# A minibinder for the strands and loops of a lipocalin-like domain

The surface covered by this binder is a patch of β-strands, bordered by loops, on a lipocalin-like domain-containing protein from Maribacter. The strands present aromatic and aliphatic side chains beside acidic ones, while the loops add a mixture of polar and hydrophobic groups. The binder is an 85-residue miniprotein that meets this surface mainly through its fourth, fifth and sixth strands.

Target sequence: MKRYALLFLFLVFLASCANDDDFGLESTQFVFSEQKWELTQMSGSVQNSETTGVEMEWQEYYIFSPEGTFVKSRTVGDELVEATGSFEVVEYENDLNHYLELTFETGNELAGNCTGDSKELLMYRSSTMISSLWMACDGPGLDYSLSKN

Starting binder sequence: GVPYRVESRQSEVVKVRIVKEEEESGIYEVEMEVLRDIEEEEYPLIFIKFFDEEGRKVKARPVPIMQKVRKGQRLRYRIRVPPPR

Here is the predicted structure of the unmutated complex.
Amino acid sequence: MKRYALLFLFLVFLASCANDDDFGLESTQFVFSEQKWELTQMSGSVQNSETTGVEMEWQEYYIFSPEGTFVKSRTVGDELVEATGSFEVVEYENDLNHYLELTFETGNELAGNCTGDSKELLMYRSSTMISSLWMACDGPGLDYSLSKN
Amino acid sequence: GVPYRVESRQSEVVKVRIVKEEEESGIYEVEMEVLRDIEEEEYPLIFIKFFDEEGRKVKARPVPIMQKVRKGQRLRYRIRVPPPR
Repeated sequence: MKRYALLFLFLVFLASCANDDDFGLESTQFVFSEQKWELTQMSGSVQNSETTGVEMEWQEYYIFSPEGTFVKSRTVGDELVEATGSFEVVEYENDLNHYLELTFETGNELAGNCTGDSKELLMYRSSTMISSLWMACDGPGLDYSLSKN
Repeated sequence: GVPYRVESRQSEVVKVRIVKEEEESGIYEVEMEVLRDIEEEEYPLIFIKFFDEEGRKVKARPVPIMQKVRKGQRLRYRIRVPPPR
């Protein structure tokens, strides 16, 4: 008698409140921050030396993961080489730009840098473009774009 | 441990706060409250920065918003932030 009477009361209340909305019960939306950045343009030091698409000397991308790790993948002809490591967002005094500092743990031959170490520095040009700073010491100009889904 | 403080440089796009800290794991949930409508093609890049009580930046992460969101919508981001030492 006691449990079933309460159930009948609940059914009547639920029918009476049919047009209520649960404003505070919206599902939490988690942002998946894994990011794929694809090489979209290579350039040299000579004017009009830009190449894109299949004309580029190699194909390449990064995957940056939310835990602060990266994978770098380069394809030269039919050969694929991968690198892995960690990254951090860094800023410098009197510089408004944001940078990605990569520290390579494997595949160090893919590190394009001026320092000859296991590091690589990329600069955010915009929310959808990053560029390698390897060109500062006669490396190639490398521009990467954020991949859409 | 010592609680972290979070900030975003894009304070006109999102307001950020820590909403959950899992005990002893170092995993934090950061809530981004969207302060204006964002179209799919905008791709605003949010830099979420963690600071200790001494004001030192201990971690920073780039978080792109790659979807249409409305003003007032809340987005969650989970990150492990180990102690500085």

Every structure and binding outcome described here is computed rather than measured. Each step makes a few substitutions in the template, the best design up to that point, and they are carried forward only if the variant ranks better. Substitutions always refer to the binder. Because they arrive in groups, their individual effects can only be inferred.

## The central strands and their flanks

Step 1 is F47→V + R61→Q + R78→K. On strand 4, F47 lies against target V89, H98 and Y124. R61 forms a salt bridge with target E88 and contacts F87 and the P66 backbone, while binder R78 rests on target F30. The variant ranks worse and cannot be placed reliably. Losing both an aromatic ring and a charge pair is a plausible cause.

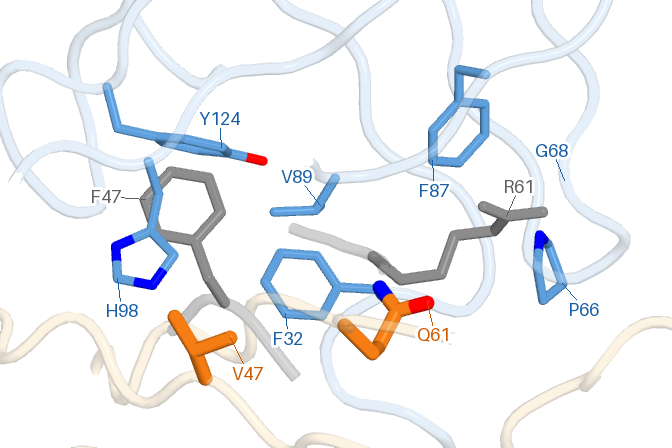
R61→Q and F47→V, with old side chains in gray, new ones in orange, and target residues including F87, V89, H98 and Y124 in blue. Each close-up shows one of several predicted models, with close polar atoms joined by dashes; the description keeps to bonds found in a majority of the models.

In step 2, L45→Y + K49→A + R74→M, the leucine originally touches target Y124 and S127, the lysine bonds to target E91 and H98, and the arginine grazes target Q29. Predicted affinity falls, and the binding geometry is uncertain. Tyrosine may be too bulky for the leucine's site, and alanine cannot supply the lysine's polar bonds.

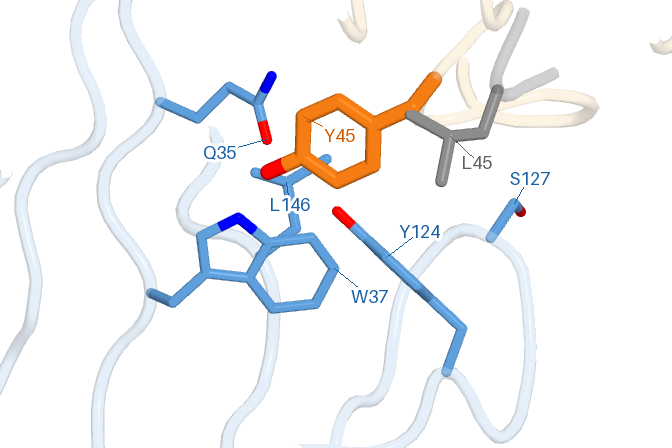
L45→Y overlaid on the template pose, near target W37, Y124 and S127.

Step 3 combines Y43→E + K49→E + L75→I. Loop residue Y43 leans on target T128 and K148, with a backbone hydrogen bond to S127. Binder K49 pairs with target E91, and L75 covers target Q29 and V31. This design is predicted to bind worse. No dependable complex emerges, though a glutamate at position 49 could repel target E91.

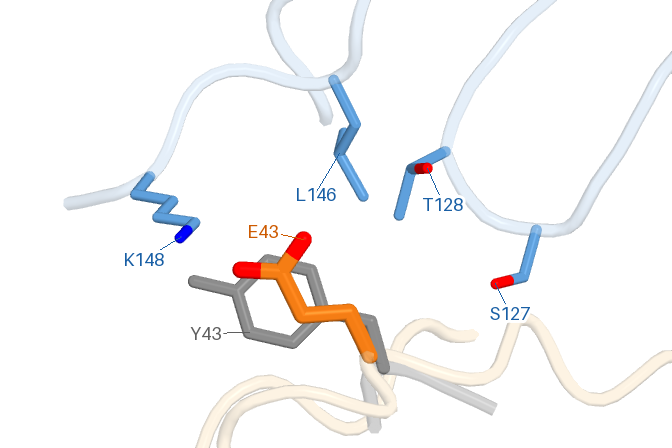
Y43→E superimposed on the template, beside target S127, T128 and K148.

Step 4, F47→S + A60→F + R78→W, alters the ring against target V89, H98 and Y124, an alanine touching target V89 and E88, and the arginine over target F30. It ranks worse, with no trustworthy placement. The added rings apparently cannot replace the one removed, although they may also fit poorly themselves.

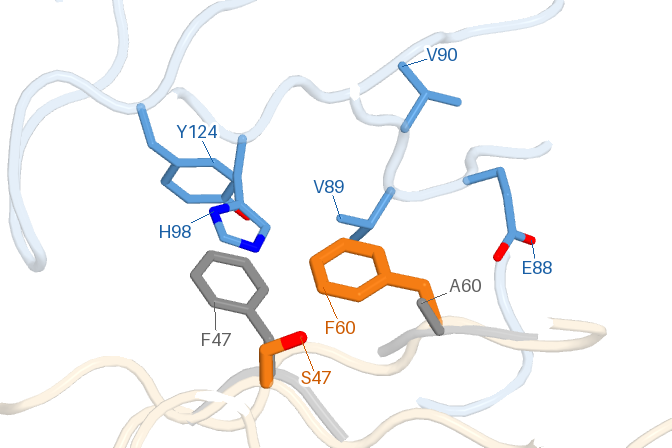
A60→F and F47→S on the template pose, with target E88, V89, H98 and Y124.

Step 5 makes L45→I + Q73→F, where L45 contacts target Y124 and S127 and Q73 hydrogen-bonds to target Q29. Predicted affinity falls, leaving the new contacts unresolved. Isoleucine branches closer to the backbone than leucine and may fill the site differently, while phenylalanine cannot make the glutamine's hydrogen bond.

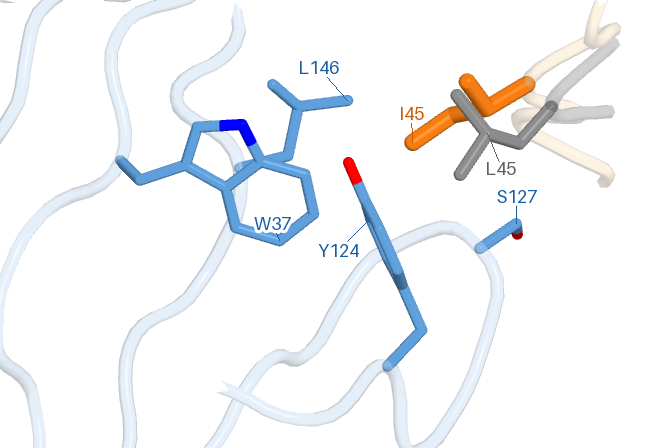
L45→I overlaid on the template, among target W37, Y124, S127 and L146.

In step 6, P62→S + Q67→H, the strand 5 proline sits against target F87 and V89, its backbone bonded to target Q35, and the glutamine brushes target Q29. The pair ranks worse. The modelled arrangement is unreliable, but a small polar serine would probably cover this hydrophobic spot less well than the proline ring.

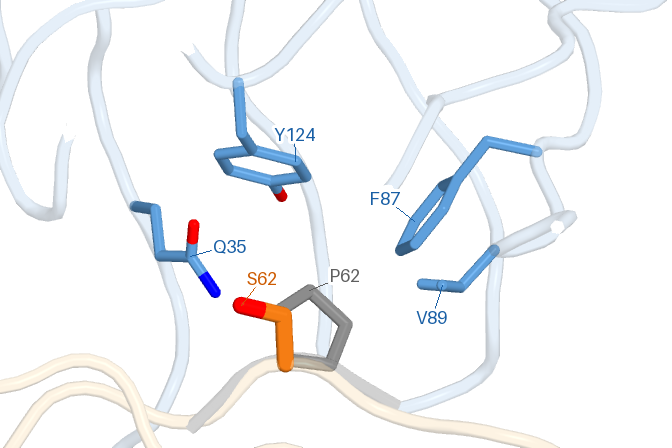
P62→S on the template pose, near target Q35, F87 and V89.

Step 7, K49→R + L75→F, enlarges the lysine bonded to target E91 and H98 and the leucine on target Q29 and V31. The variant is predicted to bind worse, and its position on the target is uncertain. Since charge and hydrophobic character are preserved, size or shape is the likelier difficulty.

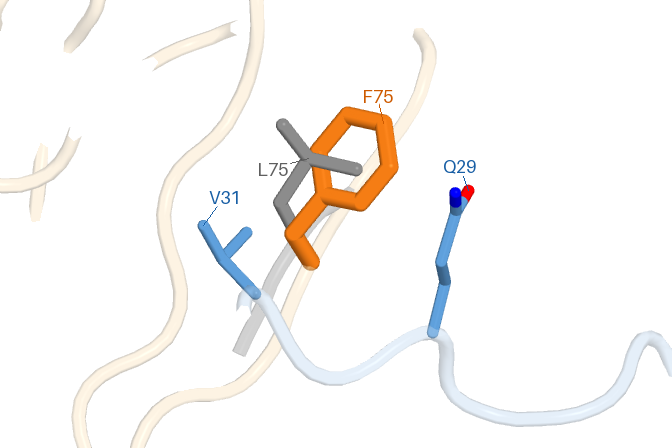
L75→F superimposed on the template, beside target Q29 and V31.

Step 8 introduces F47→D + Q67→S, replacing the ring against target V89, H98 and Y124 and the glutamine at the margin of target Q29. It ranks worse and yields no reliable complex. Aspartate would put a negative charge on a largely nonpolar patch near target E91, which is probably costly.

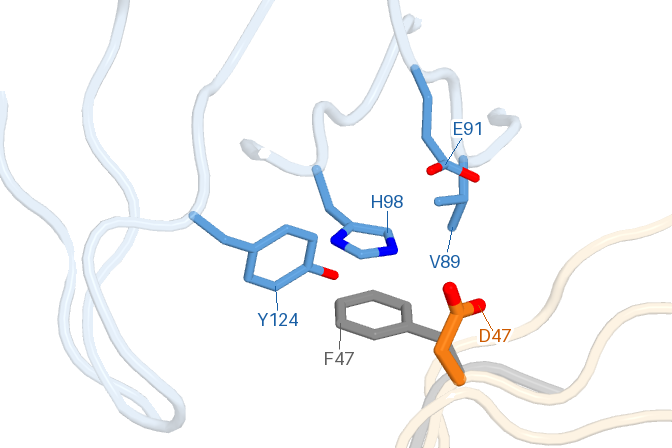
F47→D overlaid on the template, with target V89, E91, H98 and Y124.

## The binder's loops and the neighbouring strands

Step 9, E42→N + I79→K, changes residues that only skim the target, E42 at target S127 and I79 at target P66. Predicted affinity falls. The variant has no well-defined placement, and such faint original contacts do not explain the result.

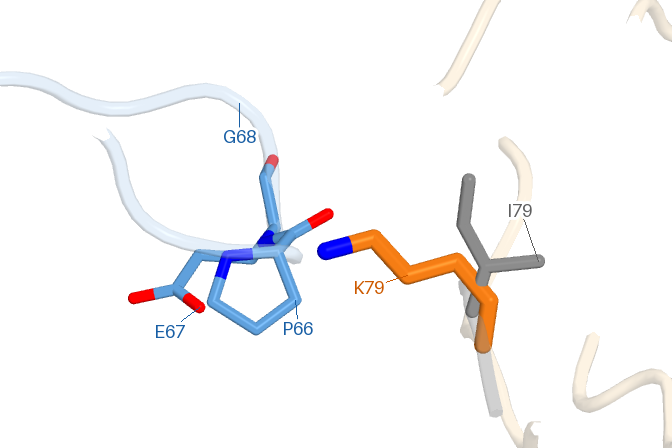
I79→K on the template pose, near target P66, E67 and G68.

Step 10 is Y43→T + A60→M. Y43 lies along target T128 and K148, and A60 touches target V89; their backbones bond to target S127 and E88, respectively. The variant ranks far better and becomes the template.

Both backbone bonds persist. T43 still touches target T128 and now hydrogen-bonds to K148, while binder M60 extends across target V89, E91 and H98. Elsewhere, binder E40 and R80 gain contacts with target K148 and E67, binder K49 and Q73 lose hydrogen bonds, and binder E29 leaves target F30. The flexible methionine may fill space that alanine leaves empty, but the threonine could matter as much.

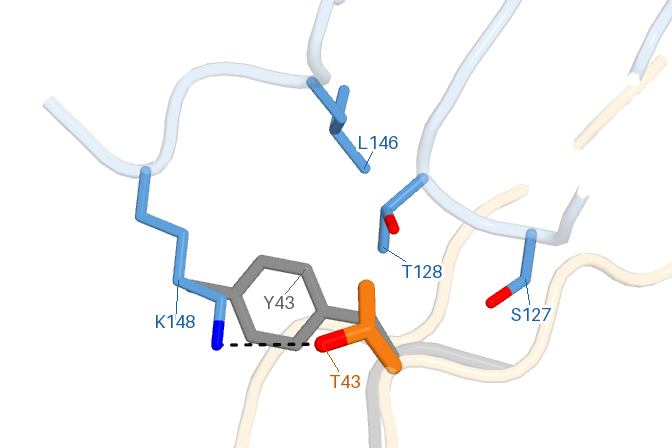
Y43→T beside target S127, T128, L146 and K148.

Step 11 applies R9→F + F47→A + R70→Y to this template. R9 bonds to target E91 and H98, F47 covers target V89, H98 and Y124, and R70 has no persistent partner. Predicted affinity falls sharply, and the complex cannot be modelled with confidence. Removing both polar bonds and aromatic packing around target H98 is a likely reason.

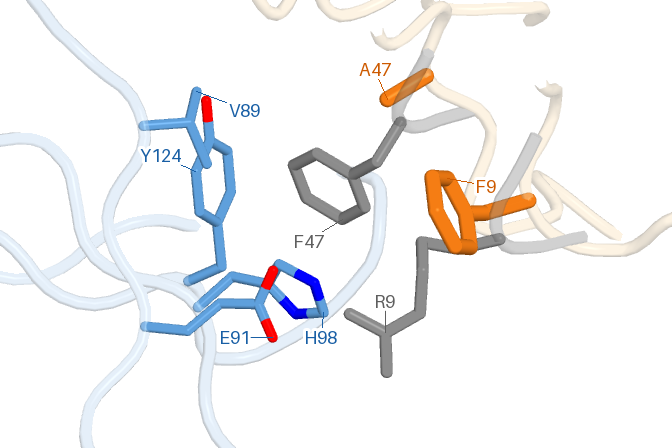
R9→F and F47→A overlaid on the template, with target V89, E91, H98 and Y124.

Step 12 makes R9→E + P64→N + Y77→V. R9 has a salt bridge to target E91 and a hydrogen bond to H98. Binder P64 rests on target Q35 and L146, and Y77 lightly touches target F30, V31 and F32. The design is predicted to bind better, so all three substitutions enter the template.

N64 keeps the proline's contacts and adds a hydrogen bond to the backbone of target S127. V77 only grazes target F30, but binder E29 and R78 now lie against that ring, and L75 meets target V31. These gains may outweigh the apparent costs. E9, though still bonded to target H98, puts a like charge near target E91, binder K49 loses its salt bridge, and binder E40 and T43 lose contacts with target K148 and T128, respectively.

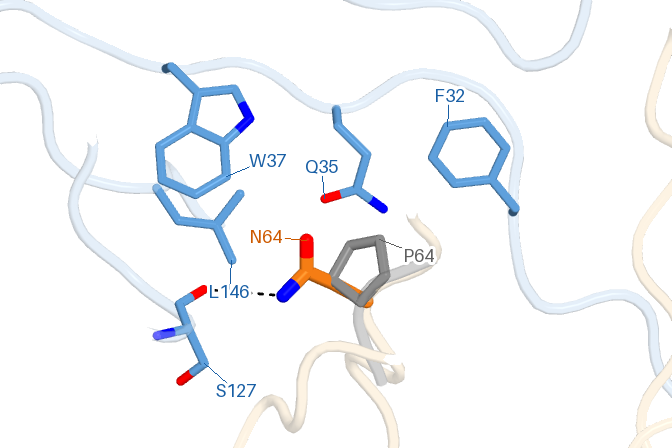
P64→N among target Q35, W37, S127 and L146.

In step 13, S8→Y + M66→F, the serine has no stable contact, whereas the loop methionine spans target L146 and K148. The result ranks far worse. Y8 finds no steady partner, F66 retains only target L146, and N64 leaves target Q35, although K49 regains its salt bridge and M60 reaches target V90. A rigid ring may follow this edge less well than methionine does.

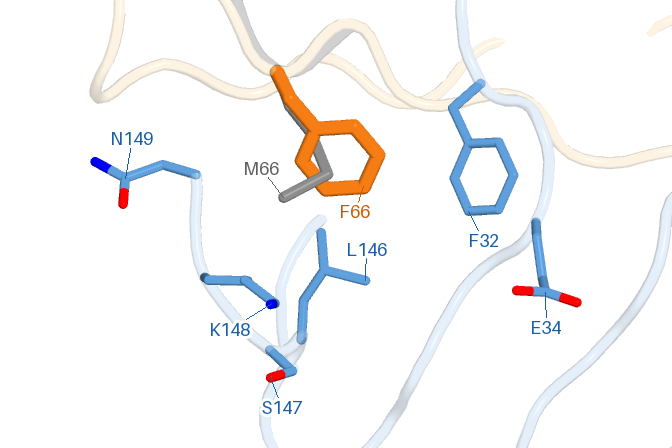
M66→F near target L146 and K148, with the old binder laid onto the new pose.

## The backbone pairing and the patch around target E91

Step 14 combines F47→P + R74→Y + R76→N. F47 sits on target V89, H98 and Y124, and R74 skims target S27 to Q29. R76 lies over target T28 and F30, pairing its backbone with those of Q29 and V31. Predicted affinity falls steeply.

P47 reaches only target H98, N76 loses target F30, and R61 loses its salt bridge to target E88. New backbone bonds from Y74 and M60 and a restored K49 salt bridge do not compensate. Proline is a likely contributor, since it removes the aromatic surface and tends to distort strands.

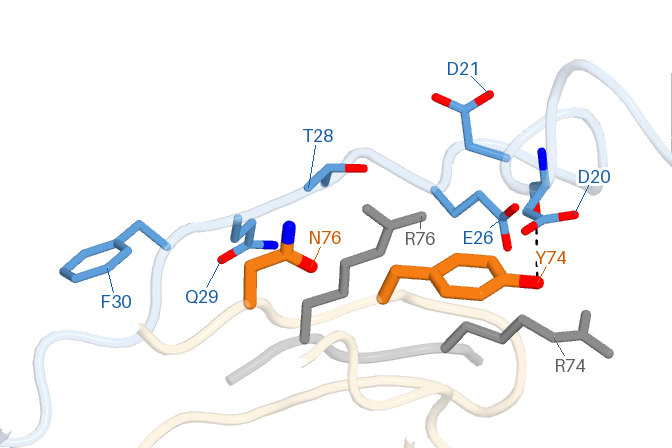
R76→N and R74→Y with target residues including T28, Q29 and F30.

Step 15, E40→K + K57→H, replaces a glutamate that brushes target K148 and a lysine salt-bridged to target E91. The ranking is essentially unchanged, and the template stays. K40 has no lasting contact and H57 scarcely reaches target E91, suggesting that this salt bridge is dispensable, unless the other substitution offsets its loss.

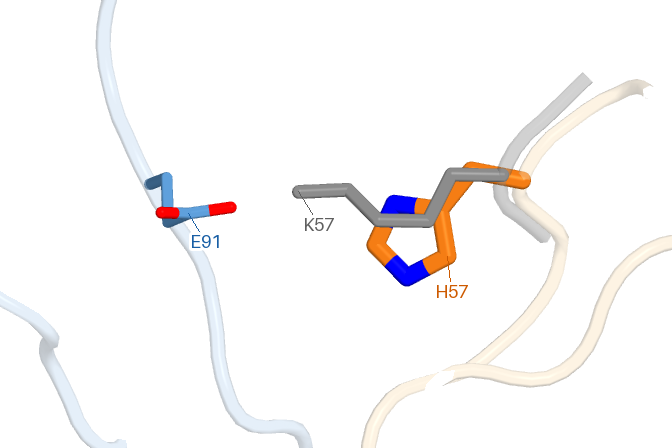
K57→H beside target E91.

Step 16 is E42→T + L75→F + R80→A. E42 grazes target S127, L75 rests on target V31, and R80 meets target E67. The variant ranks worse. T42 loses its faint contact, yet F75 touches target Q29 and V31, and A80 keeps target E67 while adding a backbone bond to P66. These contacts do not explain the decline, although F75 also accompanies the poorer ranking in step 7.

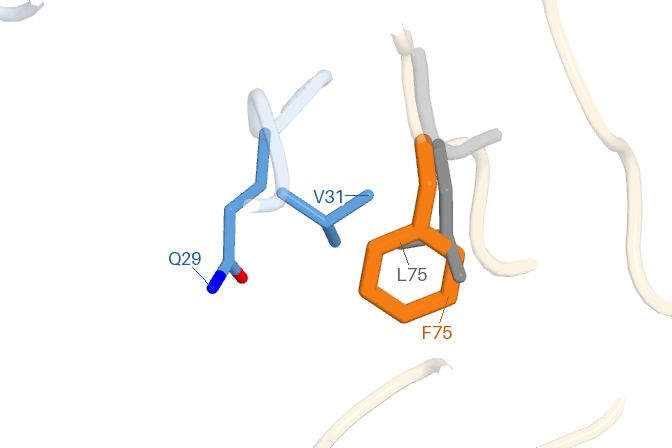
L75→F near target Q29 and V31, with the old binder superimposed on the new pose.

In step 17, E41→D + R76→V + R80→M, E41 lies at the fringe of target K148, R76 runs along target T28 to V31, and R80 touches target E67. Predicted affinity holds about level, and the substitutions are not kept. All these contacts survive, including the backbone pairing of V76. Backbone geometry and packing therefore seem more important here than either arginine's charge.

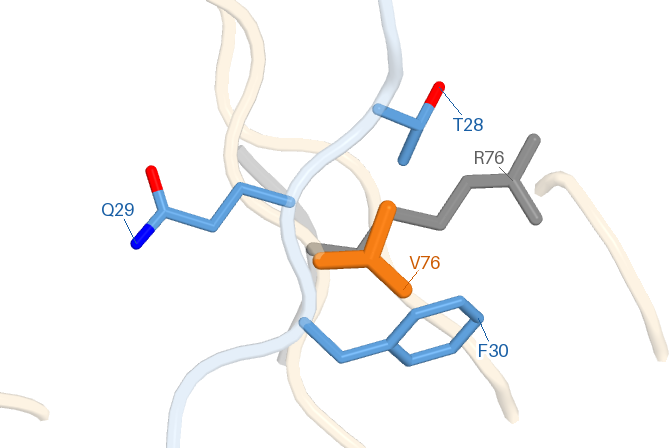
R76→V alongside target T28, Q29 and F30.

Step 18 makes F47→Y + M60→V + R74→L. F47 and M60 both touch target V89, the ring also meets target H98 and Y124, and R74 skims target S27 to Q29. This variant is predicted to bind worse. Y47 and V60 keep the same partners, and L74 reaches target L25. The contacts leave the cause open, though the added hydroxyl or shorter valine may fit less well.

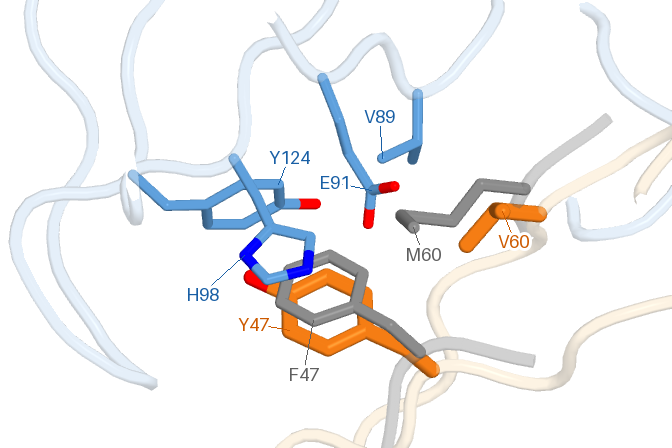
F47→Y and M60→V with target V89, E91, H98 and Y124.

Step 19, E9→Q + L45→Y + K57→L, changes the glutamate bonded to target H98, the leucine against target Y124 and S127, and the lysine paired with target E91. It ranks far worse, with no credible placement. Because step 15 tolerates losing the K57 salt bridge and step 2 also contains Y45, crowding by tyrosine is a reasonable suspicion.

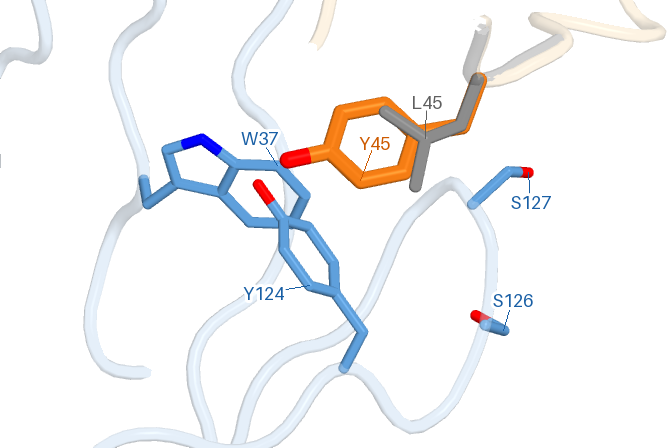
L45→Y overlaid on the template, near target W37, Y124, S126 and S127.

## The interface as a whole

The best design is the template from step 12, carrying R9→E + Y43→T + A60→M + P64→N + Y77→V. It ranks far better than the start, and its interface is predicted with confidence.

Final binder sequence: GVPYRVESEQSEVVKVRIVKEEEESGIYEVEMEVLRDIEEEETPLIFIKFFDEEGRKVKMRPVNIMQKVRKGQRLRVRIRVPPPR

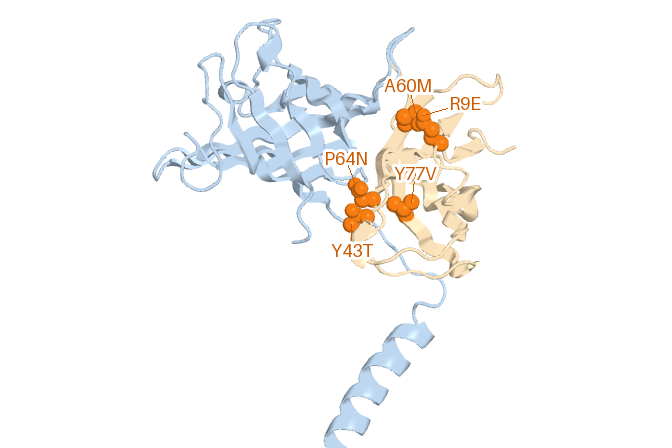
The final complex, with the target in pale blue, the binder in pale orange and side chains that differ from the start as orange spheres.

The predictions favor a hydrophobic centre in which binder L45, F47, M60 and P62 cover target F87, V89, H98 and Y124. Beside it, they favor an asparagine at 64 that bonds to the target S127 backbone and a flexible methionine at 66 across target L146 and K148. Threonine at 43 belongs to the largest gain, but its share, like those of E9 and V77, is never isolated.

Around this centre, binder K59 and R61 supply positive charges for target E88. Position 76 pairs its backbone with target Q29 and V31 and accepts arginine or valine, flanked by binder L75 on target V31 and R78 on target F30. Charges at binder positions 40, 57 and 80 appear less critical.

The predictions disfavor every tested combination that replaces F47 or L45, even conservatively. With the same caution about grouped substitutions, they also argue against replacing K49, putting serine at 62, or placing phenylalanine at 66 or 75.